Designing a minibinder against a DUF3077 domain-containing protein

The target is a DUF3077 domain-containing protein from Pseudomonas turukhanskensis.

Target sequence: MNAVTHTRSFCMPDGKPLFSVNAGVDVSDALEQASILLSCLTRLSMIDRPKEDERNTIQYLLEITSALVEASLAGLAETEKAA

Starting binder: SLDKLLRRNLKTAIEQLKYLFENGNEFEGEDPNVIVFKLTIRTKIAIAKLMGMDIEDLLEFVEDVFDELDDDDAEEALEFIKEAIKEIAEELDD

The predicted pose of the binder on its target:
Amino acid sequence: MNAVTHTRSFCMPDGKPLFSVNAGVDVSDALEQASILLSCLTRLSMIDRPKEDERNTIQYLLEITSALVEASLAGLAETEKAA
Amino acid sequence: SLDKLLRRNLKTAIEQLKYLFENGNEFEGEDPNVIVFKLTIRTKIAIAKLMGMDIEDLLEFVEDVFDELDDDDAEEALEFIKEAIKEIAEELDD
Repeated sequence: MNAVTHTRSFCMPDGKPLFSVNAGVDVSDALEQASILLSCLTRLSMIDRPKEDERNTIQYLLEITSALVEASLAGLAETEKAA
Repeated sequence: SLDKLLRRNLKTAIEQLKYLFENGNEFEGEDPNVIVFKLTIRTKIAIAKLMGMDIEDLLEFVEDVFDELDDDDAEEALEFIKEAIKEIAEELDD
């Protein structure tokens, strides 16, 4: 049986989350998206002296990627206990 | 496939970490390359848990990626990276 994501809120500029990872997504699909975002982040992190909007973009992508990974790890932990 | 993507990202992140150790950091906060590396490791740990692998299997995977770098300085960086992986894996096992 395949593990699924747990909901994970993120992106809290005013202390309240703007986004969340949906619960119930196949963990392998969520991790594949995280890996794609990591590829994007790798290229963006090479920008020399990034401007404010480039830094903000990097920050948002970092938060999305972290949320996907954390949602996946939570789902994996839940599946392990259910076994 | 997911494994190929993560292997490539890990290789790139390791190379960027070597540049940081050799050339310094121009950012006042944590360098995005360090953050990308940490996220790559956290993602690889998640995949290892998905496949039922333990931390020793993950460390061997990192060594395989390092062998592709073919660099004398890679051995020193590898030991540092292995310690970081153990710290992150212990944090996530809670």

Every structure here is computed, and every effect comes from comparing predicted interfaces, not from measurement.

1. The first swap is p.Leu50Trp, on the binder's second helix, where the leucine rests against the target's Ser28 and Leu76. All told, the variant is predicted to bind far more weakly. It has no reliable docked position, probably because the indole is too large for this spot. The starting design remains the template, the best design so far, on which each round builds.

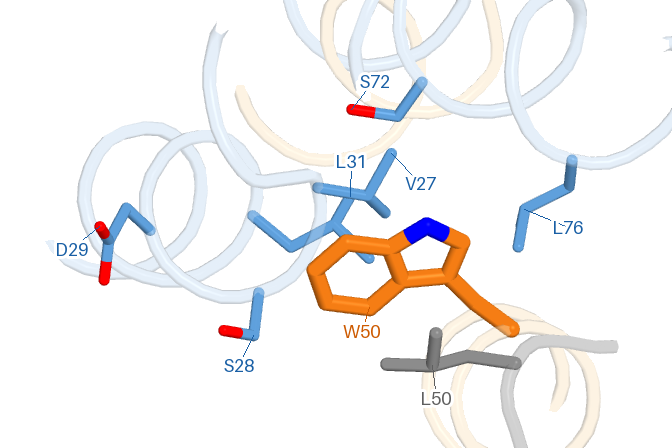
p.Leu50Trp overlaid on the template's pose near target Val27, Ser28, Leu31 and Leu76, with the old side chain gray, the new one orange and target residues blue. Only one of the repeated predictions is pictured each time, with dashes for its possible hydrogen bonds; the discussion ignores those that don't recur across predictions.

2. Next is p.Asn33Gln/p.Leu39Phe, both on helix 2. Asn33 hydrogen-bonds to target Ser45, and Leu39 lies against target Thr65 and Ser66. The modelled grip is greatly loosened, and no convincing complex forms. The longer amide could overshoot the serine, or the ring could crowd the target helix; the pair cannot tell us which.

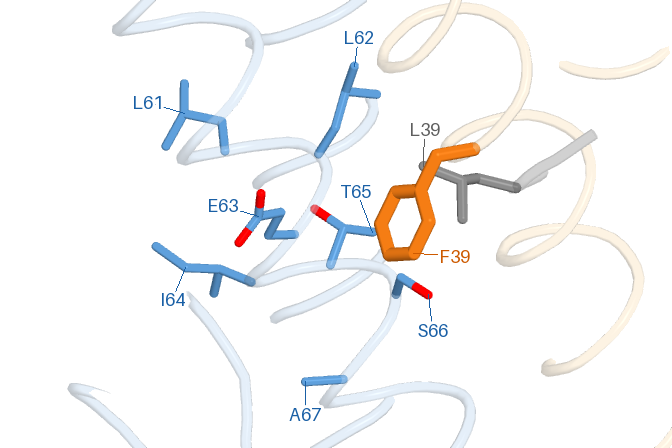
p.Leu39Phe overlaid on the template's pose, beside target Leu62, Thr65 and Ser66.

3. In p.Asn33Tyr/p.Ala46Phe, the same Ser45 partner changes along with an alanine tucked against target Leu31 and Leu73. For this binder, the pair severely hinders predicted binding, leaving its placement uncertain. A phenyl ring where a methyl fitted suggests a clash, though the tyrosine may be equally responsible.

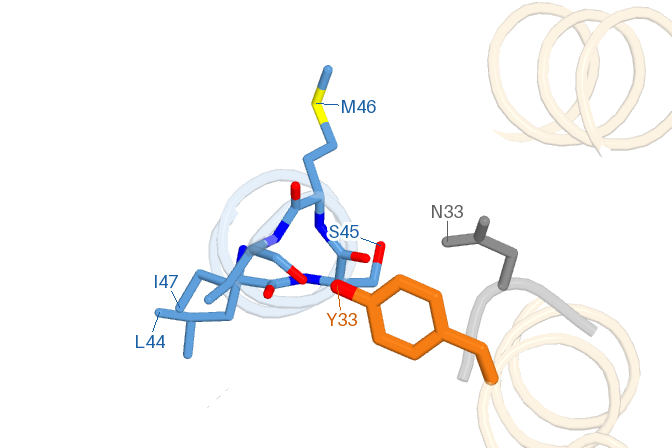
p.Asn33Tyr overlaid on the template's pose, near target Ser45 and Met46.

4. With p.Leu6Met/p.Ile47Pro, a helix 1 leucine with no consistent target contact changes together with an isoleucine that meets target Leu31. The variant is expected to bind much more weakly, and it finds no dependable pose. Proline is the likelier cause, since it cannot donate the backbone hydrogen bond that helix 2 needs, but it is not tested alone.

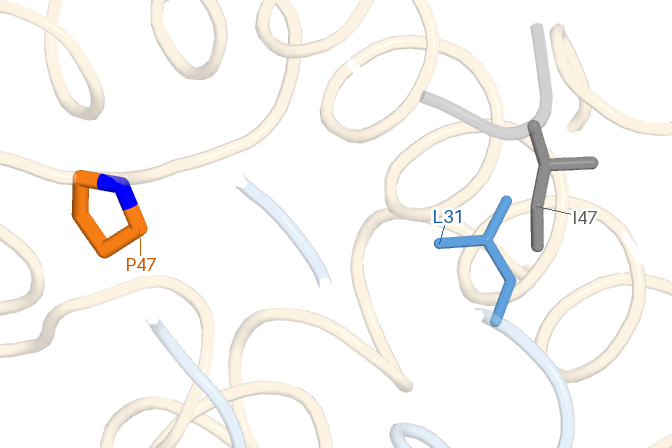
p.Ile47Pro overlaid on the template's pose, next to target Leu31.

5. The binder is altered by p.Leu2Ile/p.Arg42Asn. Leu2, in the N-terminal loop, grazes target Ser28, while Arg42 on helix 2 forms a salt bridge with target Glu70. The predicted grip stays about as it was, and the template is unchanged. Neither new residue holds a contact, but the binder shifts, bringing its Thr40 onto target Leu38 and its Lys44 onto target Ser39. That may compensate for the lost salt bridge.

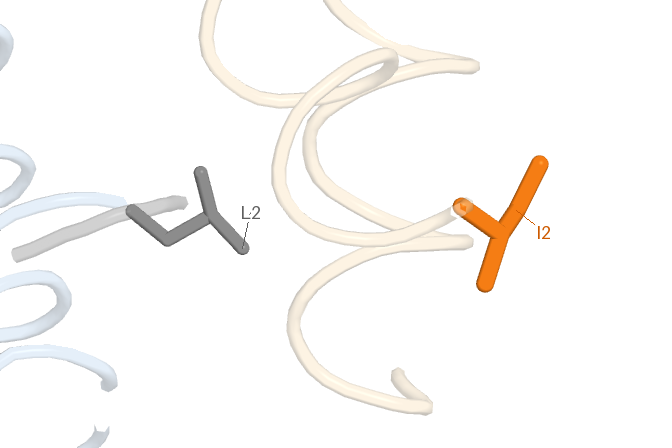
p.Leu2Ile, with the old binder overlaid on the new pose and no target residue near enough to draw.

6. This round tests p.Thr43Gln, where the helix 2 threonine sits against target Leu38. The swap strongly hinders predicted binding, and the docking becomes unreliable. Presumably a compact residue fits against that leucine, whereas a long polar one has neither room nor a hydrogen-bonding partner.

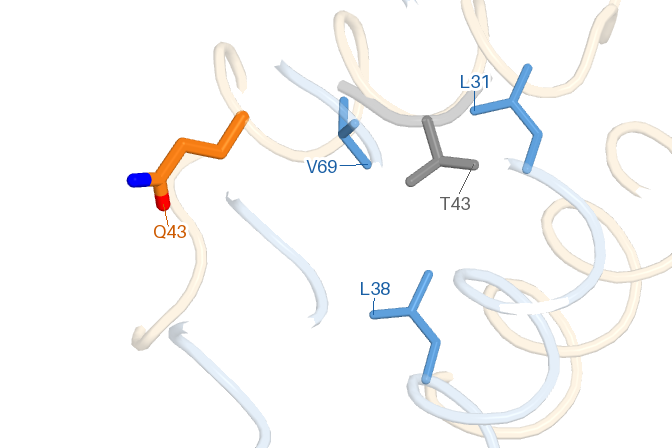
p.Thr43Gln overlaid on the template's pose, among target Leu31, Leu38 and Val69.

7. In p.Asn9Ile/p.Ile35Val, Asn9 on helix 1 only brushes target Ser35 and Ser39, and Ile35 on helix 2 touches target Leu62. Overall, the variant is predicted to bind about as well as the template, which stays. Neither replacement keeps a stable contact, while binder Thr40 gains one with target Leu38. The Leu62 contact therefore looks dispensable, at least in this combination.

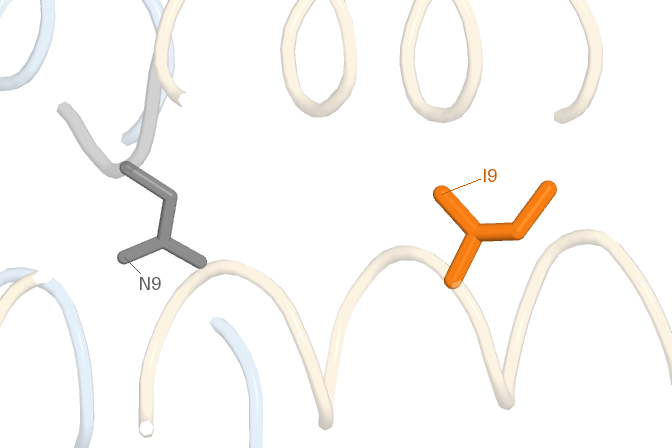
p.Asn9Ile, with the old binder overlaid on the new pose and no target residue within drawing range.

8. The binder now takes p.Leu5Asn/p.Lys49Pro. Leu5 on helix 1 leans on target Ser35, and Lys49 on helix 2 just reaches target Leu76. The computed grip is loosened, with no well-defined pose. Either the loss of a nonpolar contact or a proline distorting the helix could account for it.

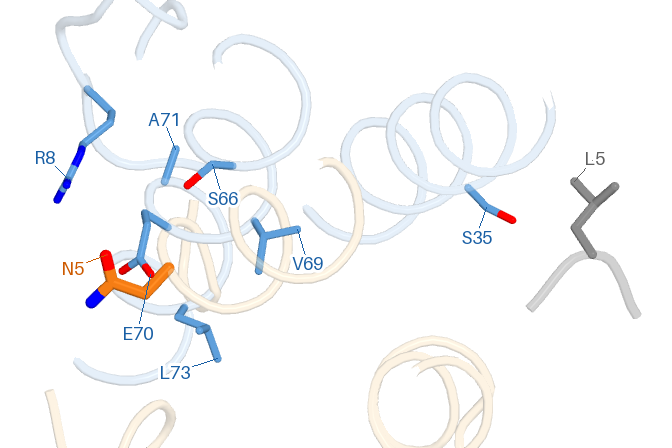
p.Leu5Asn overlaid on the template's pose, with target residues including Ser35, Val69 and Glu70.

9. The pair p.Leu39His/p.Lys49Glu replaces the leucine against target Thr65 and Ser66 and the lysine skimming target Leu76. It hinders predicted binding, and neither new residue can be placed with confidence. Histidine may be awkward to bury there, and extra negative charge may not suit an acidic target, but the effects are not separated.

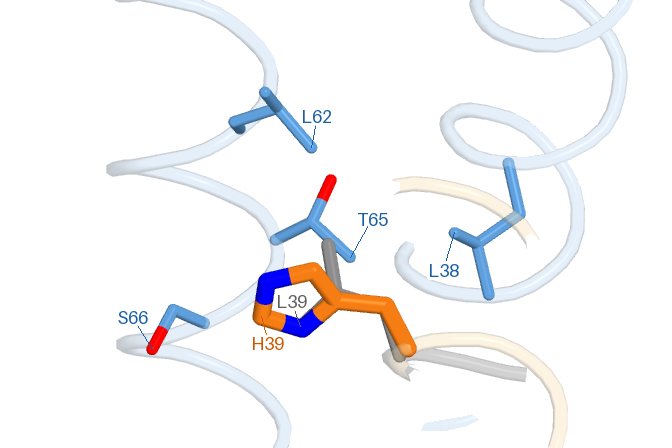
p.Leu39His with target Leu38, Leu62, Thr65 and Ser66.

10. The swap p.Leu50Asn returns to the leucine against target Ser28 and Leu76. All told, this variant is predicted to bind more strongly, and it becomes the template. Asn50 keeps the contact with target Leu76 and meets Val27 in place of Ser28. The pose shifts: binder Gln16 reaches target Thr42, binder Asn33 adds a hydrogen bond to the backbone of target Ser45, and binder Arg42 settles on target Val69. Taken with the tryptophan result, this suggests that less bulk at position 50 lets the whole binder seat better.

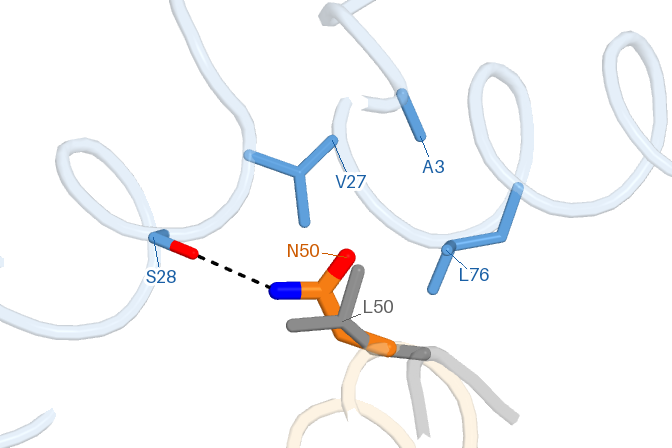
p.Leu50Asn with target Ala3, Val27, Ser28 and Leu76.

11. The binder is altered by p.Arg42Phe, at an arginine that now lies along target Val69 and Leu73 and pairs with Glu70. Its predicted grip is drastically loosened, and no credible pose remains. The lost charge may not be the whole story, since asparagine was tolerated in round 5, albeit with a second swap and an earlier template. A rigid ring probably fits badly where a flexible chain could lie.

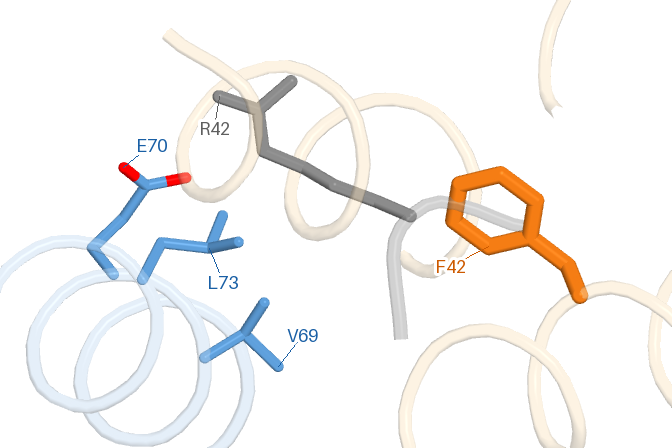
p.Arg42Phe overlaid on the template's pose, facing target Val69, Glu70 and Leu73.

12. Next comes p.Thr40Ser, at a helix 2 residue in only marginal contact with target Leu38. For this binder, the swap is essentially neutral in the prediction and is not kept. Ser40 sits more closely against that leucine, while binder Arg42 loses target Val69. These small changes may cancel.

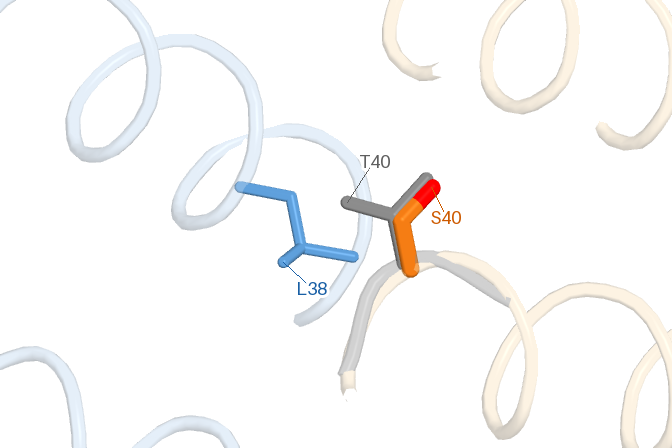
p.Thr40Ser beside target Leu38.

13. The swap p.Asn9Val replaces an asparagine that, in this template, hydrogen-bonds to target Ser39 and the backbone of target Ser35. The variant is expected to bind no differently, so the template stands. Val9 rests on target Ser35, binder Arg8 hydrogen-bonds to that serine, and binder Leu2 and Leu5 pick up target Ser28 and Leu31, respectively. Helix 1 seems able to trade one set of contacts for another.

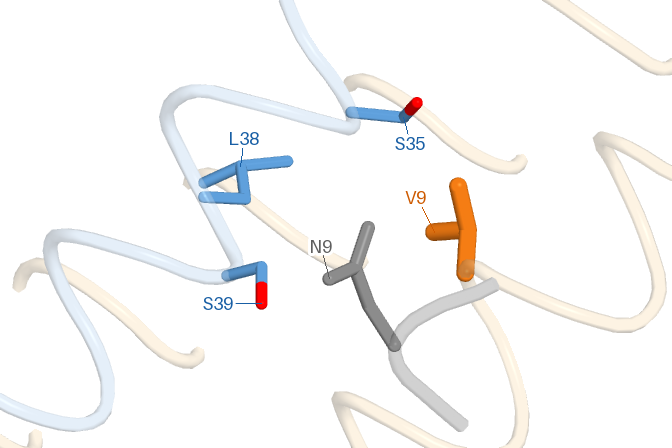
p.Asn9Val with target Ser35, Leu38 and Ser39.

14. The binder receives p.Gln16Lys/p.Ile47Phe. Gln16 touches target Thr42 and hydrogen-bonds to target Ser45, and Ile47 contacts target Leu31. The modelled grip is loosened. Lys16 lies on target Met46 instead, and Phe47 hardly reaches target Leu31. Binder Leu2 and Leu5 gain target Glu32 and Ser35, but the Asn33 backbone bond to target Ser45 and the Arg42 contact with target Val69 disappear. Either swap could be undoing the seating gained in round 10.

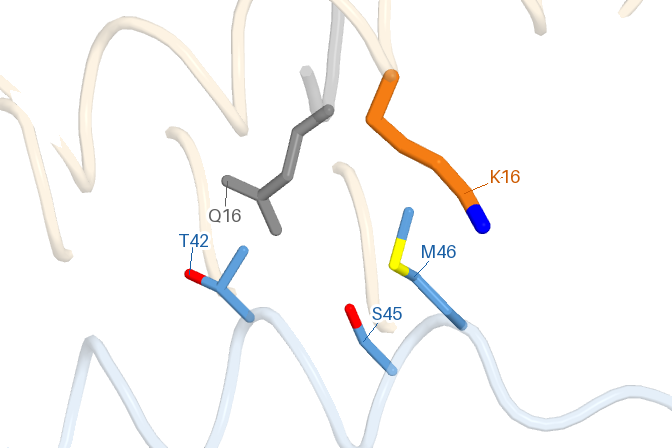
p.Gln16Lys with target Thr42, Ser45 and Met46.

15. In p.Asn33His/p.Ala46Glu, the asparagine is bonded to both the side chain and backbone of target Ser45, and the alanine faces target Leu31 and Leu73. The pair badly hinders predicted binding and yields no trustworthy complex. Burying a carboxylate between leucines should be costly, although the histidine may contribute too.

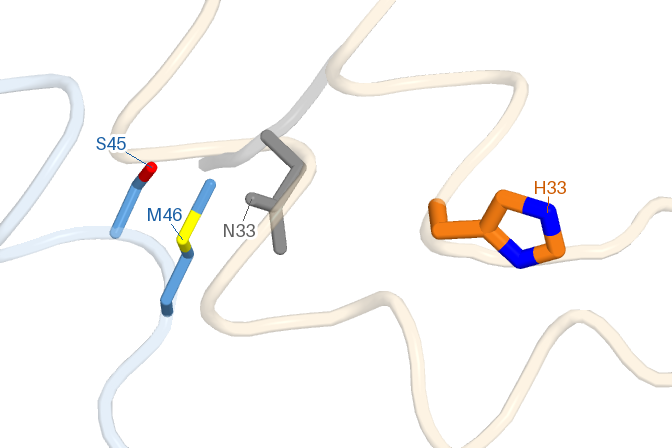
p.Asn33His overlaid on the template's pose, near target Ser45 and Met46.

16. The swap p.Asn9Thr revisits the asparagine bonded to target Ser35 and Ser39. Overall, the variant is predicted to bind much like the template and is not adopted. Thr9 only grazes target Ser35, while binder Leu2 gains target Ser28. As with valine, the asparagine's hydrogen bonds appear to add little net benefit.

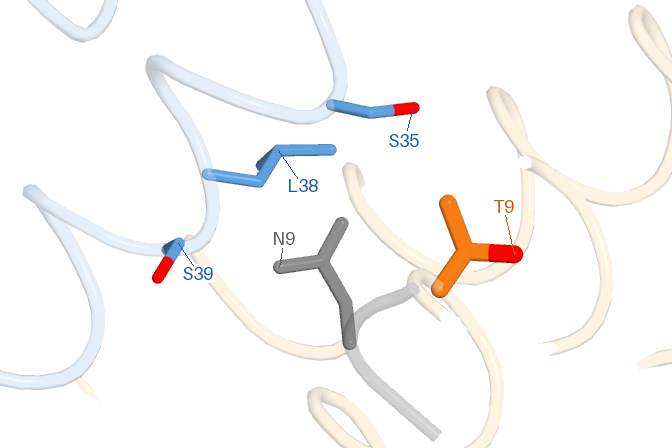
p.Asn9Thr with target Ser35, Leu38 and Ser39.

17. The binder is altered by p.Asn33Leu/p.Leu92Ile, changing the hydrogen-bond partner of target Ser45 and a helix 4 leucine against target Leu73. Its predicted grip is tightened, and this becomes the template. Leu33 lies against target Thr42 and Ser45, and Ile92 keeps the contact with target Leu73. Binder Leu5 gains target Leu31, and binder Gln16 hydrogen-bonds to target Thr42. Nonpolar packing may serve position 33 better than hydrogen bonds, but neither swap can take the credit alone.

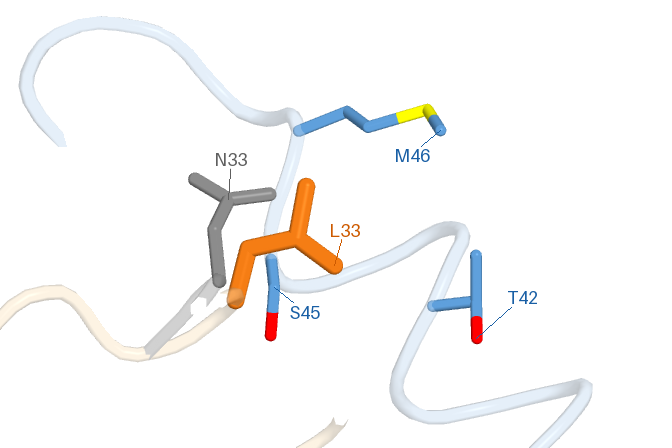
p.Asn33Leu with target Thr42, Ser45 and Met46.

18. The swap p.Val36Ala shortens a helix 2 residue that rests on target Leu41. It is about neutral for predicted binding and is not carried forward. Ala36 only brushes target Leu38, Leu41 and Leu62, while binder Leu39 loses target Leu38 and binder Thr43 loses target Val69. The contacts do not explain why this costs so little.

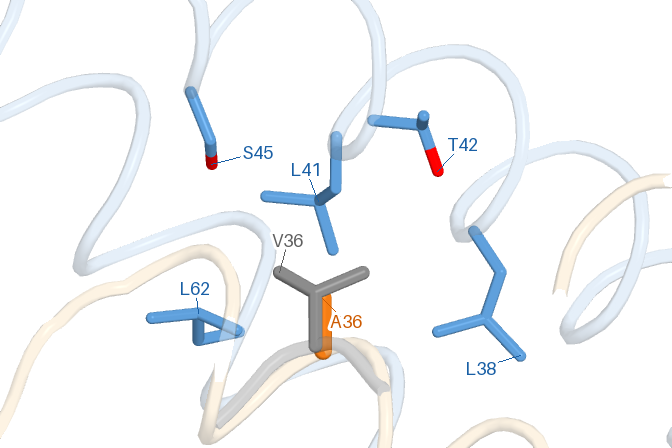
p.Val36Ala with target Leu38, Leu41, Thr42, Ser45 and Leu62.

The best design is the round 17 template, carrying p.Asn33Leu/p.Leu50Asn/p.Leu92Ile. It is predicted to bind far more strongly than the starting binder, with a confidently modelled interface.

Final binder: SLDKLLRRNLKTAIEQLKYLFENGNEFEGEDPLVIVFKLTIRTKIAIAKNMGMDIEDLLEFVEDVFDELDDDDAEEALEFIKEAIKEIAEEIDD

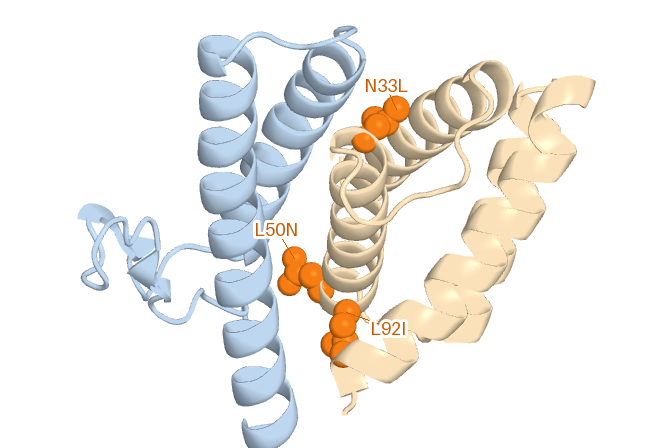
The final complex, with the target pale blue, the binder pale orange and the side chains that differ from the start as orange spheres.

The predictions favor an unbroken helix 2 laying modest side chains along a largely nonpolar face of the target. Binder Leu39 and Thr43 cover target Leu38, Thr65, Ser66 and Val69, while binder Ala46 and Ile47 meet target Leu31. Binder Arg42 runs along target Val69 and Leu73 to reach Glu70, though its salt bridge may be replaceable. At the ends of the helix, the predictions prefer a small Asn50 against target Val27 and Leu76, and Leu33 against target Thr42 and Ser45, the latter tested only alongside Ile92, which touches target Leu73.

Helix 1 supports this, with Leu5 on target Leu31 and Glu32, Glu15 and Gln16 on target Thr42, and Tyr19 on target Met46. Binder positions 9, 35, 36 and 40 tolerate the small or aliphatic replacements tried. The clearest things to avoid are large aromatic rings at 42 and 50 and a long polar chain at 43. Paired swaps also argue, less firmly, against rings at 33, 39, 46 and 47, a buried charge at 46 and proline in helix 2.